Target, an IclR-ED domain-containing protein from Pseudomonas: MLIEVAQGWKPIQYKLETGVEVPLYAGAAGKAVLAHLAPEFADGLTLNRFTEATIVSHSALQADLLAIRERGWSQGDGERVLGAFGIGVPFFVDGQVAGSLSATIAQYRKQDCDVAALVDHMKLATSRISRLLSLGIAPAQGGSGQ

Starting minibinder: MSFKEIFEENGFEVVEFDGSLVFLSANYVIIGISFLGFDDDDYFELVESNEELQEIYEKYEEMSPVEMVEKFNKVLEILEEEAQ

The two are predicted to dock like this:
């Protein structure tokens, strides 16, 4: 109840309340969050193909989300935009997924990436983000600047 | 102090995009904090399609993803100290 007031992150609440459609199933950042939402949320998605790499089967998606939950991080290799490679790590506030941290590089640089080490550093960062959000630190002052 | 403010003071260009924060400080690596609203592939497309962001992105020397997240972590540590 008081978690949302203490968190100070209005953009997340706004998107949830407005029903903004986000293809969370395609890409590392979205899948890191989707893996920790209610299971029926993913089951209800229409899985549109963006690229040849997009997961368009609900059974394949659930298998990937399970792997993400078990290992604690996500990856996406051109699932929304060909040529992009991303690693995602979810962060939590009071036991609820609140978002994800991602690192995105050009796909051709994937072989230069020490993924295990990257994930370790990103998990440290997400634990810090979670603590800062719990202390009421805002993502930005005054919103998007619209 | 906010995430955006402290990172801007410590060597990052920070772009707000559709409820997410996109952090640019090294060529070829994009860090994003997504609050349930933006995909990492969209961050890549954002930088690739925007001449101003392309110029910012290309201004910096290359850095490994690990080094970039290490730099990111150091700024988070500063913010944690300020929050106490």
């Amino acid at each position: 109840m008081l978690i949302e007031v203490a968190q100070g992150w209005k953009p997340i609440q706004y998107k949830l309340e407005t029903g903004v459609e986000v293809p969370l199933y395609a890409g590392a950042a979205g899948k890191a969050v989707l893996a920790h939402l209610a299971p029926e949320f993913a089951d209800g998605l229409t899985l549109n193909r963006f690229t040849e790499a997009t997961i368009v089967s609900h059974s394949a998606l659930q298998a990937d989300l399970l792997a993400i939950r078990e290992r604690g991080w996500s990856q996406g290799d051109g699932e929304r935009v060909l040529g992009a490679f991303g690693i995602g790590v979810p962060f939590f506030v009071d036991g609820q997924v609140a978002g994800s941290l991602s690192a995105t590089i050009a796909q051709y640089r994937k072989q230069d990436c020490d993924v295990a080490a990257l994930v370790d550093h990103m998990k440290l960062a997400t634990s810090r983000i979670s603590r800062l959000l719990s202390l009421g630190i805002a993502p930005a002052q005054g919103g998007s600047g619209q | 102090m906010s995430f955006k403010e402290i990172f801007e003071e410590n060597g990052f260009e920070v772009v707000e995009f559709d409820g997410s924060l996109v952090f640019l400080s090294a060529n070829y690596v994009i860090i994003g904090i997504s609050f349930l609203g933006f995909d990492d592939d969209d961050y890549f497309e954002l930088v690739e399609s925007n001449e101003e962001l392309q110029e910012i992105y290309e201004k910096y020397e290359e850095m490994s993803p690990v080094e970039m997240v290490e730099k990111f972590n150091k700024v988070l540590e500063i913010l944690e100290e300020e929050a106490q």

The structures here are models, so every effect on binding is a prediction rather than a measurement.

## Variant 1

F38V+D42Y+E77K is predicted to impair binding. In the binder's second helix, Asp42 forms a salt bridge with target Arg80, whereas neutral Tyr42 finds no lasting partner. Loop residue 38 gives up its faint contacts, and position 77 only grazes target Arg128 with either charge. The lost bridge is the likeliest cost, though the three mutations are not separated.

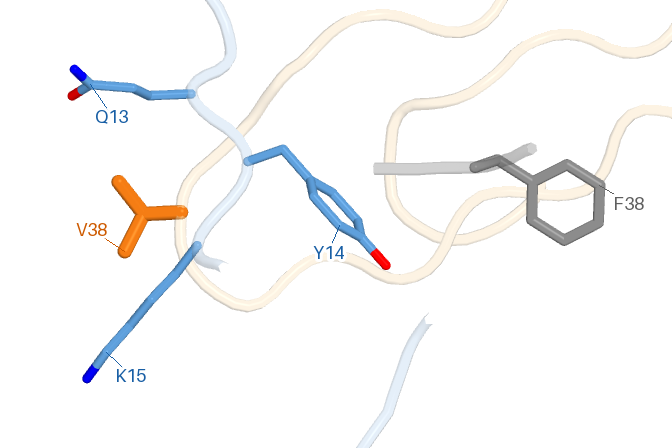
F38V near target Gln13, Tyr14 and Lys15, with the old binder overlaid on the new pose, the old side chain gray, the new one orange and target residues blue. Throughout, dashed lines are the polar contacts of just the one model drawn; the discussion ignores those that don't recur across predictions.

## Variant 2

With D18G+L36G+D40S, predicted binding is stronger. Asp40, in the second helix, packs against target Ala28 and Ala29 and hydrogen-bonds to their backbone. The smaller Ser40 only brushes these and target Gly86, Ser102 and Thr104, while binder Asp39 settles against Ala29. The two loop glycines remove side chains that hardly reach the target. Less crowding may help, but no single mutation can take the credit. All three carry forward as the running best.

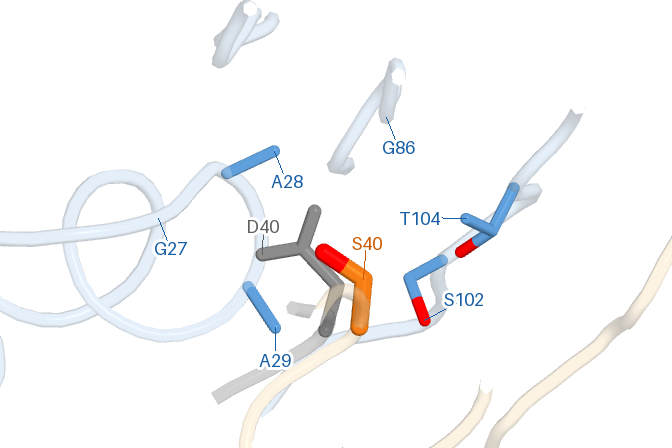
D40S among target Ala28, Ala29, Gly86, Ser102 and Thr104.

## Variant 3

E16A+F35Y+Y43L makes the modelled interaction much weaker. Binder loop residue Phe35 lies against target Trp9, Phe91, Leu133 and Pro139, and of these Tyr35 keeps only Phe91. A hydroxyl is plausibly unwelcome in such nonpolar surroundings. Positions 16 and 43 have little target contact to lose, although their mutations may also contribute.

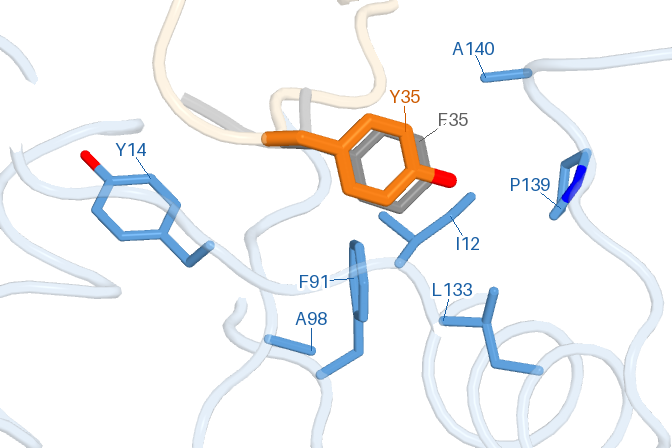
F35Y with target Phe91, Leu133 and Pro139.

## Variant 4

After E45L, predicted affinity decreases. This second-helix position packs against target Val81 as either glutamate or leucine, so the contacts do not explain the decline. A nonpolar neighbor is evidently not reason enough to remove the charge.

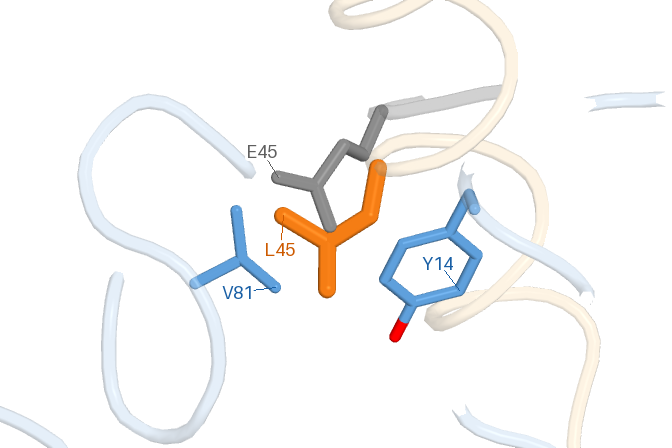
E45L beside target Tyr14 and Val81.

## Variant 5

I30W is predicted to impair binding severely. Ile30 belongs to the binder's third strand, which pairs with a target strand, and its backbone hydrogen-bonds to target Thr104. Trp30 keeps that bond and adds packing on Thr104, while binder Phe44 loses touch with target Gly83. These small changes hardly account for the drop; perhaps the indole fits poorly within the binder itself.

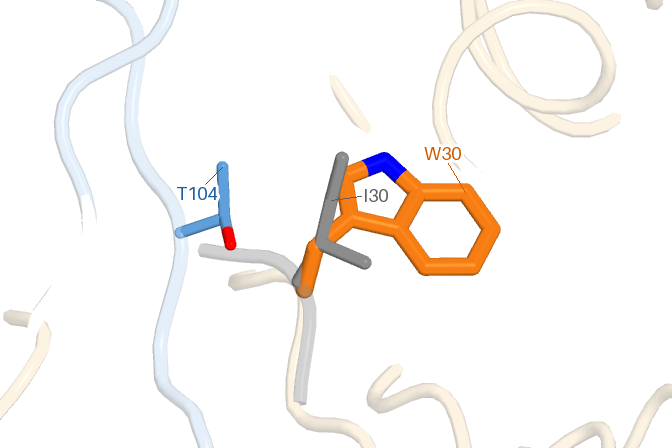
I30W next to target Thr104.

## Variant 6

For F72W, predicted binding is weaker. Phe72, in the binder's fourth helix, rests on target Leu101 and Ala125. The larger tryptophan also reaches target Ile129, but binder Ile33 loses its own contact with that residue. I read this as a well-filled space where extra bulk displaces a neighbor.

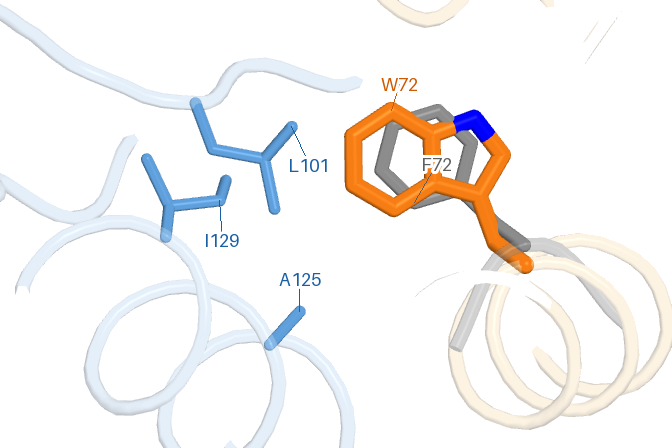
F72W against target Leu101, Ala125 and Ile129.

## Variant 7

With E45R+V69L+L79N, the modelled interaction gets weaker. Arg45 still touches target Val81, and Leu69 keeps the valine's partners on the target helix, Leu118, His121 and Met122. Farther along the fourth helix, polar Asn79 only skims target Leu132, where leucine packs. The pose shifts, and binder Glu70 loses its hydrogen bond to His121. Lost nonpolar packing is one possible cause.

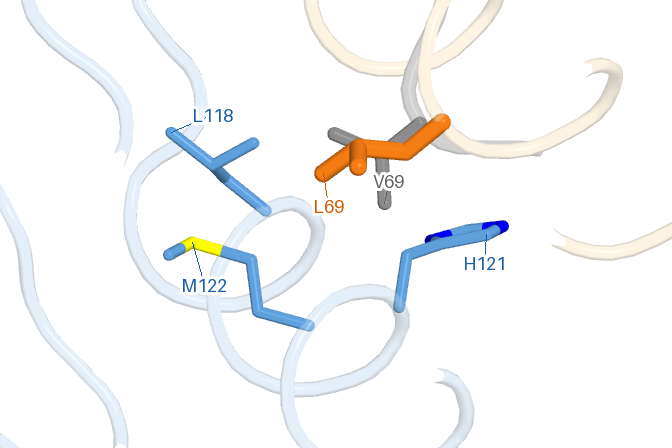
V69L facing target Leu118, His121 and Met122.

## Variant 8

I30G+I33Y+S34L sharply decreases predicted affinity. All three lie in the binder's pairing strand. The backbone bonds from position 30 to target Thr104 and from 34 to target Ser100 disappear. Tyr33 leaves the isoleucine's partners, target Phe91 and Ile129, for Ala29, while Leu34 now meets Phe91. With the pose shifted too, the strand pairing appears to have been disrupted.

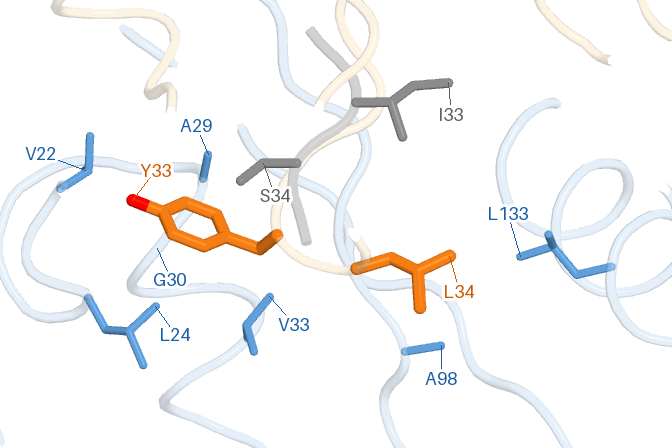
I33Y and S34L near target Val22, Leu24, Ala29 and Leu133, with the old binder overlaid on the new pose.

## Variant 9

E16T leaves predicted binding essentially unchanged. Glu16, in the binder's first strand, has no persistent target contact, and threonine picks up Gly142 in the target's C-terminal tail. Touching what is probably a flexible segment seems to be worth little, and the mutation is not kept.

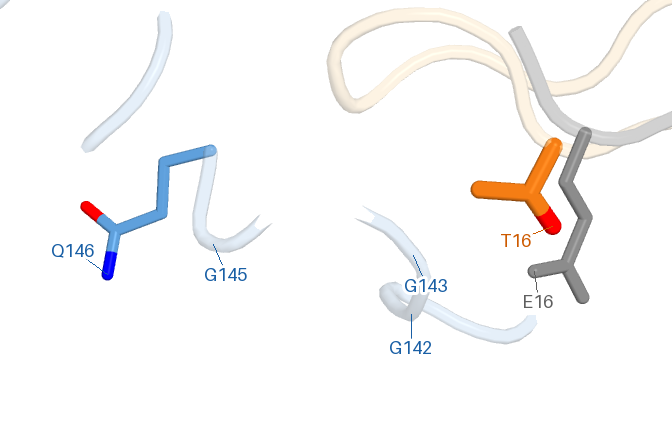
E16T near target Gly142, Gly143, Gly145 and Gln146.

## Variant 10

S2T is predicted to improve binding. Neither serine nor threonine holds a steady target contact from this spot just before the binder's first helix. Elsewhere, binder Asp41 gains a backbone hydrogen bond with target Thr104, and binder Pro65 packs on target Ile105. The effect looks indirect, and the contacts do not show how it arises. Thr2 joins the running best.

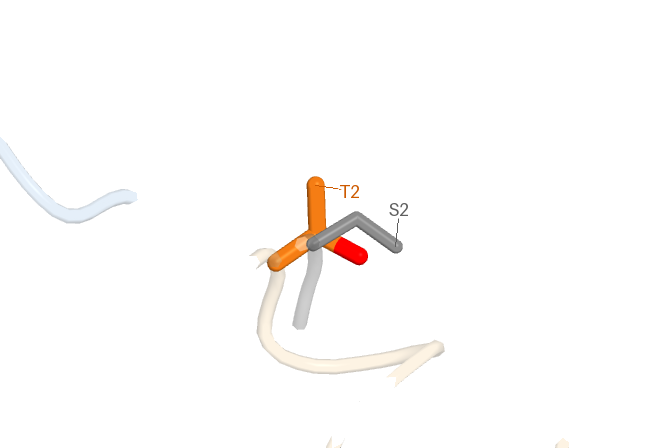
S2T, with no target residue close enough to draw.

## Variant 11

With D42Q, predicted affinity decreases. Glutamine still lies against target Arg80, but its neutral amide cannot make the aspartate's salt bridge. Binder Asp41 picks up packing on Arg80 and Val81, apparently without compensating. This mutation stands alone and agrees with the earlier variant containing D42Y, suggesting that the negative charge matters.

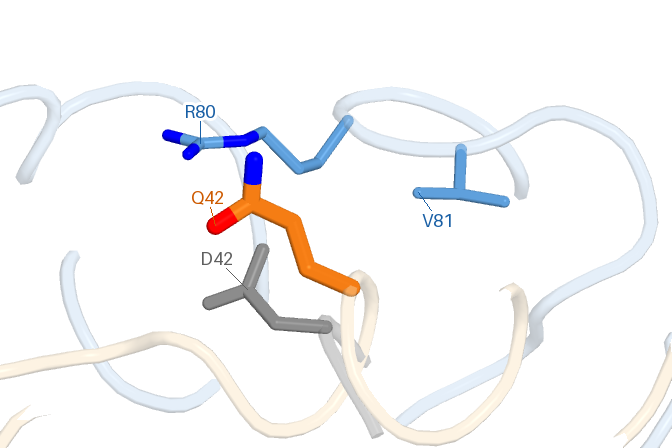
D42Q beside target Arg80 and Val81.

## Variant 12

For D41E+L79K+A83N, the modelled interaction gets weaker. Asp41, in the second helix, hydrogen-bonds to target Thr104, while the longer glutamate turns to the backbone of target Val81. In the fourth helix, Lys79 retains target Leu132 but loses Ile137, and Asn83 meets target Leu135. Both the lost Thr104 bonds and the polar groups on a hydrophobic patch could be costly.

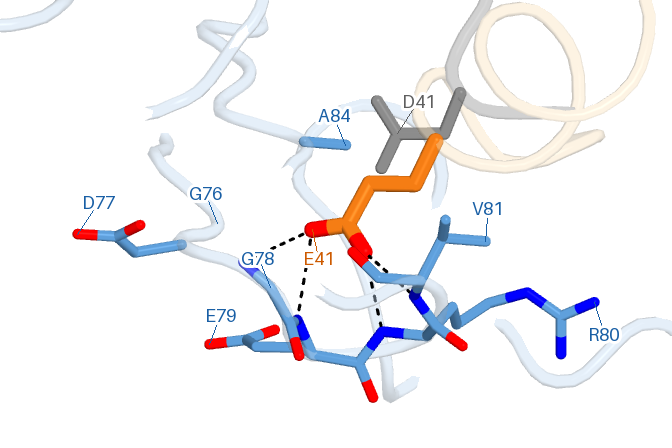
D41E near target Arg80, Val81 and Ala84.

## Variant 13

G37F makes predicted binding far weaker. Gly37, in the loop after the pairing strand, just brushes target Val22. Phenylalanine packs on target Leu24, but the pose shifts and binder Asp41 loses its backbone bond to Thr104. The loop probably needs the small size or backbone freedom of glycine.

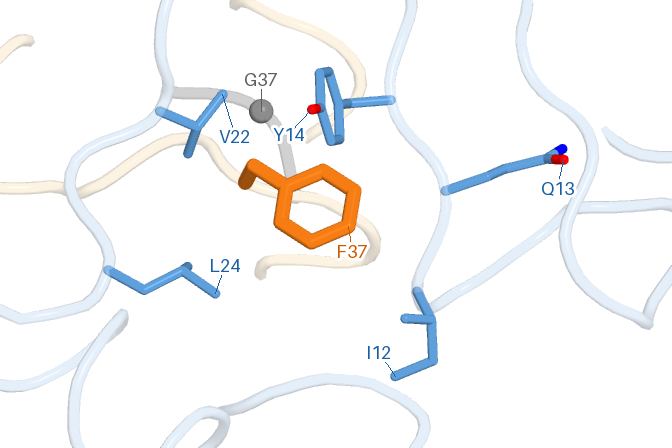
G37F among target Ile12, Tyr14, Val22 and Leu24.

## Variant 14

With I30S, predicted affinity falls steeply. The strand's backbone bond to target Thr104 survives, yet binder Ile33, Phe35 and Phe44 lose contact with target Pro139, Gln141 and Gly83, respectively. Since both a larger and a smaller residue do poorly here, I infer that isoleucine's shape and strand preference support the binder's own structure.

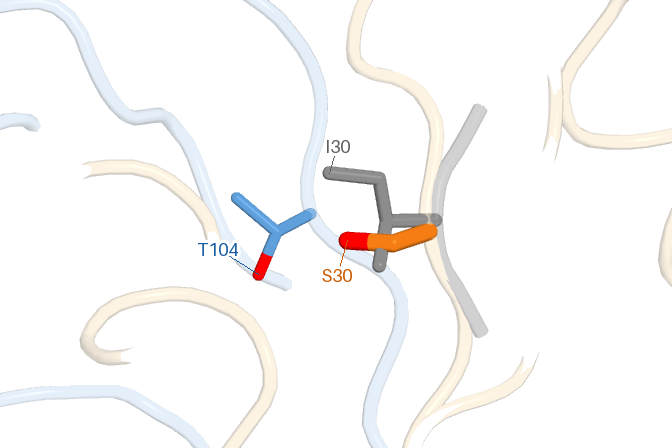
I30S next to target Thr104.

## Variant 15

V29D+D41E+V69M is predicted to impair binding greatly. Just before the pairing strand, Asp29 keeps the valine's contact with target Ile105 and adds a salt bridge to target Arg109. Glu41 again abandons Thr104 for the Arg80–Val81 loop, and Met69 extends to target Leu101. Placing a charge against Ile105 may cost more than the bridge repays, but the effects are entangled.

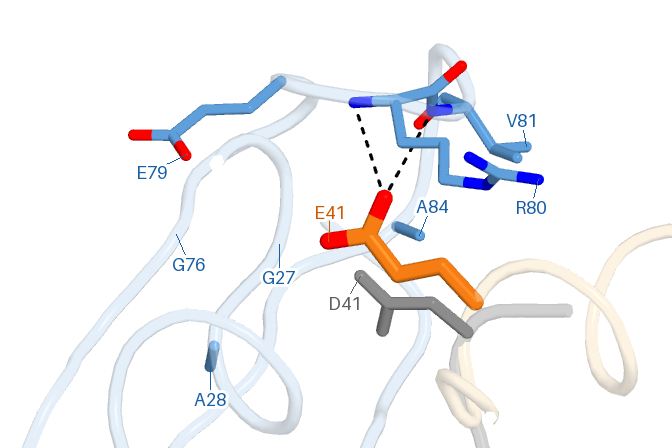
D41E with target Arg80, Val81 and Ala84.

## Variant 16

After S34N+V69M+L79Y, predicted binding is weaker. Asn34 preserves the strand's backbone bond to target Ser100 and adds hydrogen bonds to Ser100 and Ser102. Met69 again reaches Leu101, and Tyr79 keeps target Leu132 and Ile137. However, binder Phe3, Ile33 and Phe35 lose target Ala138, Pro139 and Trp9, respectively, so the larger side chains may unsettle packing elsewhere.

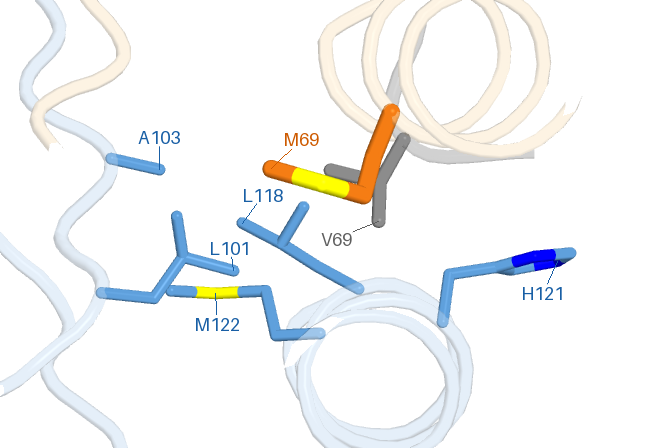
V69M facing target Leu101, Leu118, His121 and Met122.

## Variant 17

With L21V+G32P+E45I, the modelled interaction gets far weaker. The binder adopts a different pose, in which positions 21 and 45 lose target Pro139 and Val81. Gly32, in the middle of the pairing strand, bonds through its backbone to target Ser102, and Pro32 does not. Proline lacks an amide hydrogen and distorts strands, making it the leading suspect of the three.

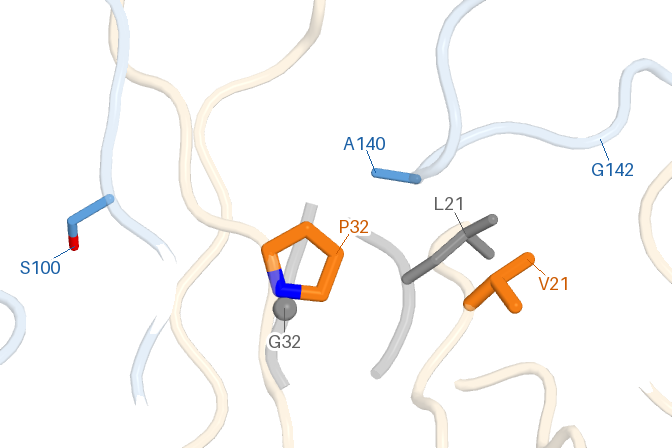
G32P and L21V with target Ser100, Ala140 and Gly142, the old binder overlaid on the new pose.

## Variant 18

F3M+I30V+V69L decreases predicted affinity. Phe3, in the first helix, covers target Leu132, Ile137, Ala138 and Pro139. Methionine gains target Leu133 and backbone bonds to Ala138 and Pro139, but gives up Ile137. Val30 and Leu69 retain their predecessors' contacts. These conservative swaps may loosen the fit, though the contacts identify no clear cause.

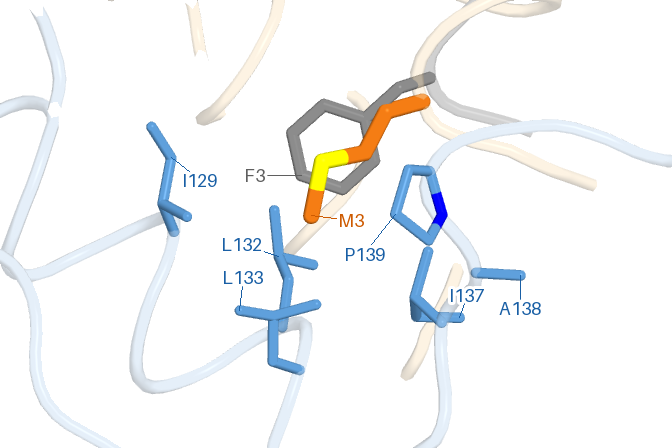
F3M against target Leu132, Leu133, Ile137, Ala138 and Pro139.

## Variant 19

E16L is predicted to impair binding. The first-strand glutamate only grazes target Ala140 and Gly142. Leucine packs on Ala140, while binder Phe35 loses target Gln141. That trade does not clearly explain the decline, but as with threonine, more contact with the tail brings no predicted benefit.

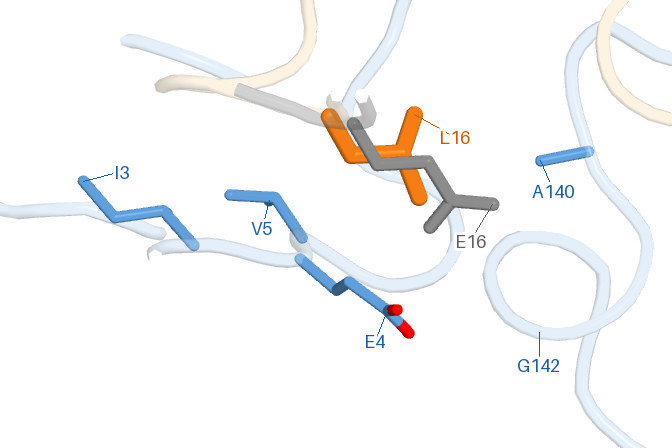
E16L near target Ala140 and Gly142.

## The overall best design

The best design is variant 10, which carries S2T+D18G+L36G+D40S. Its predicted binding is much stronger than that of the starting design, and its interface is modelled with confidence.

Final sequence: MTFKEIFEENGFEVVEFGGSLVFLSANYVIIGISFGGFDSDDYFELVESNEELQEIYEKYEEMSPVEMVEKFNKVLEILEEEAQ

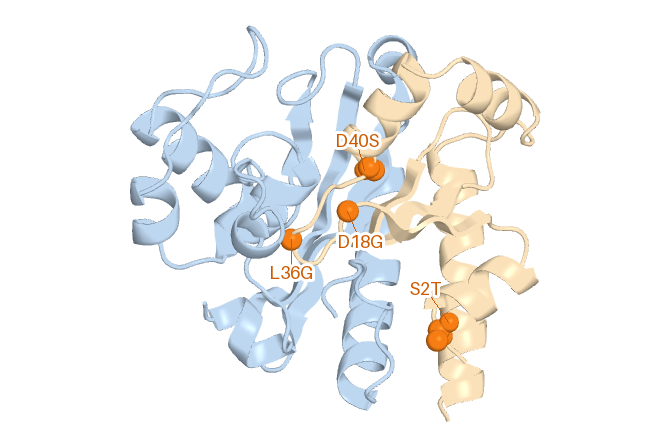
The final complex, with the target pale blue, the binder pale orange and side chains that differ from the start as orange spheres.

## What this target wants

The predictions favor a binder strand whose positions 30, 32 and 34 pair through the backbone with target Thr104, Ser102 and Ser100. Isoleucine is preferred at 30, with glycine and serine retained at 32 and 34. Beside the strand, binder Ile33 and Phe35 cover target Phe91 and Pro139, while Phe3 and Leu21 also lie against the target's tail.

The binder's fourth helix supplies snug nonpolar side chains, Val69, Phe72, Leu76 and Leu79, along the target helix from Leu118 to Leu132. Its Glu80 adds salt bridges to target Arg128 and Arg131. In the second helix, the models favor short polar Ser40 and Asp41 at target Ser102 and Thr104, an acid at 42 facing Arg80, and glutamate at 45. Phe44 packs around target Ala84 and Ile105.

The predictions argue against extra bulk at binder positions 30, 37 and 72, serine at 30, and neutralizing Asp42. Less certainly, because these mutations come in combinations, they discourage proline in the pairing strand and polar groups at 29, 35 and 79. A new contact alone is a poor guide here, since several variants gain one and still lose predicted affinity.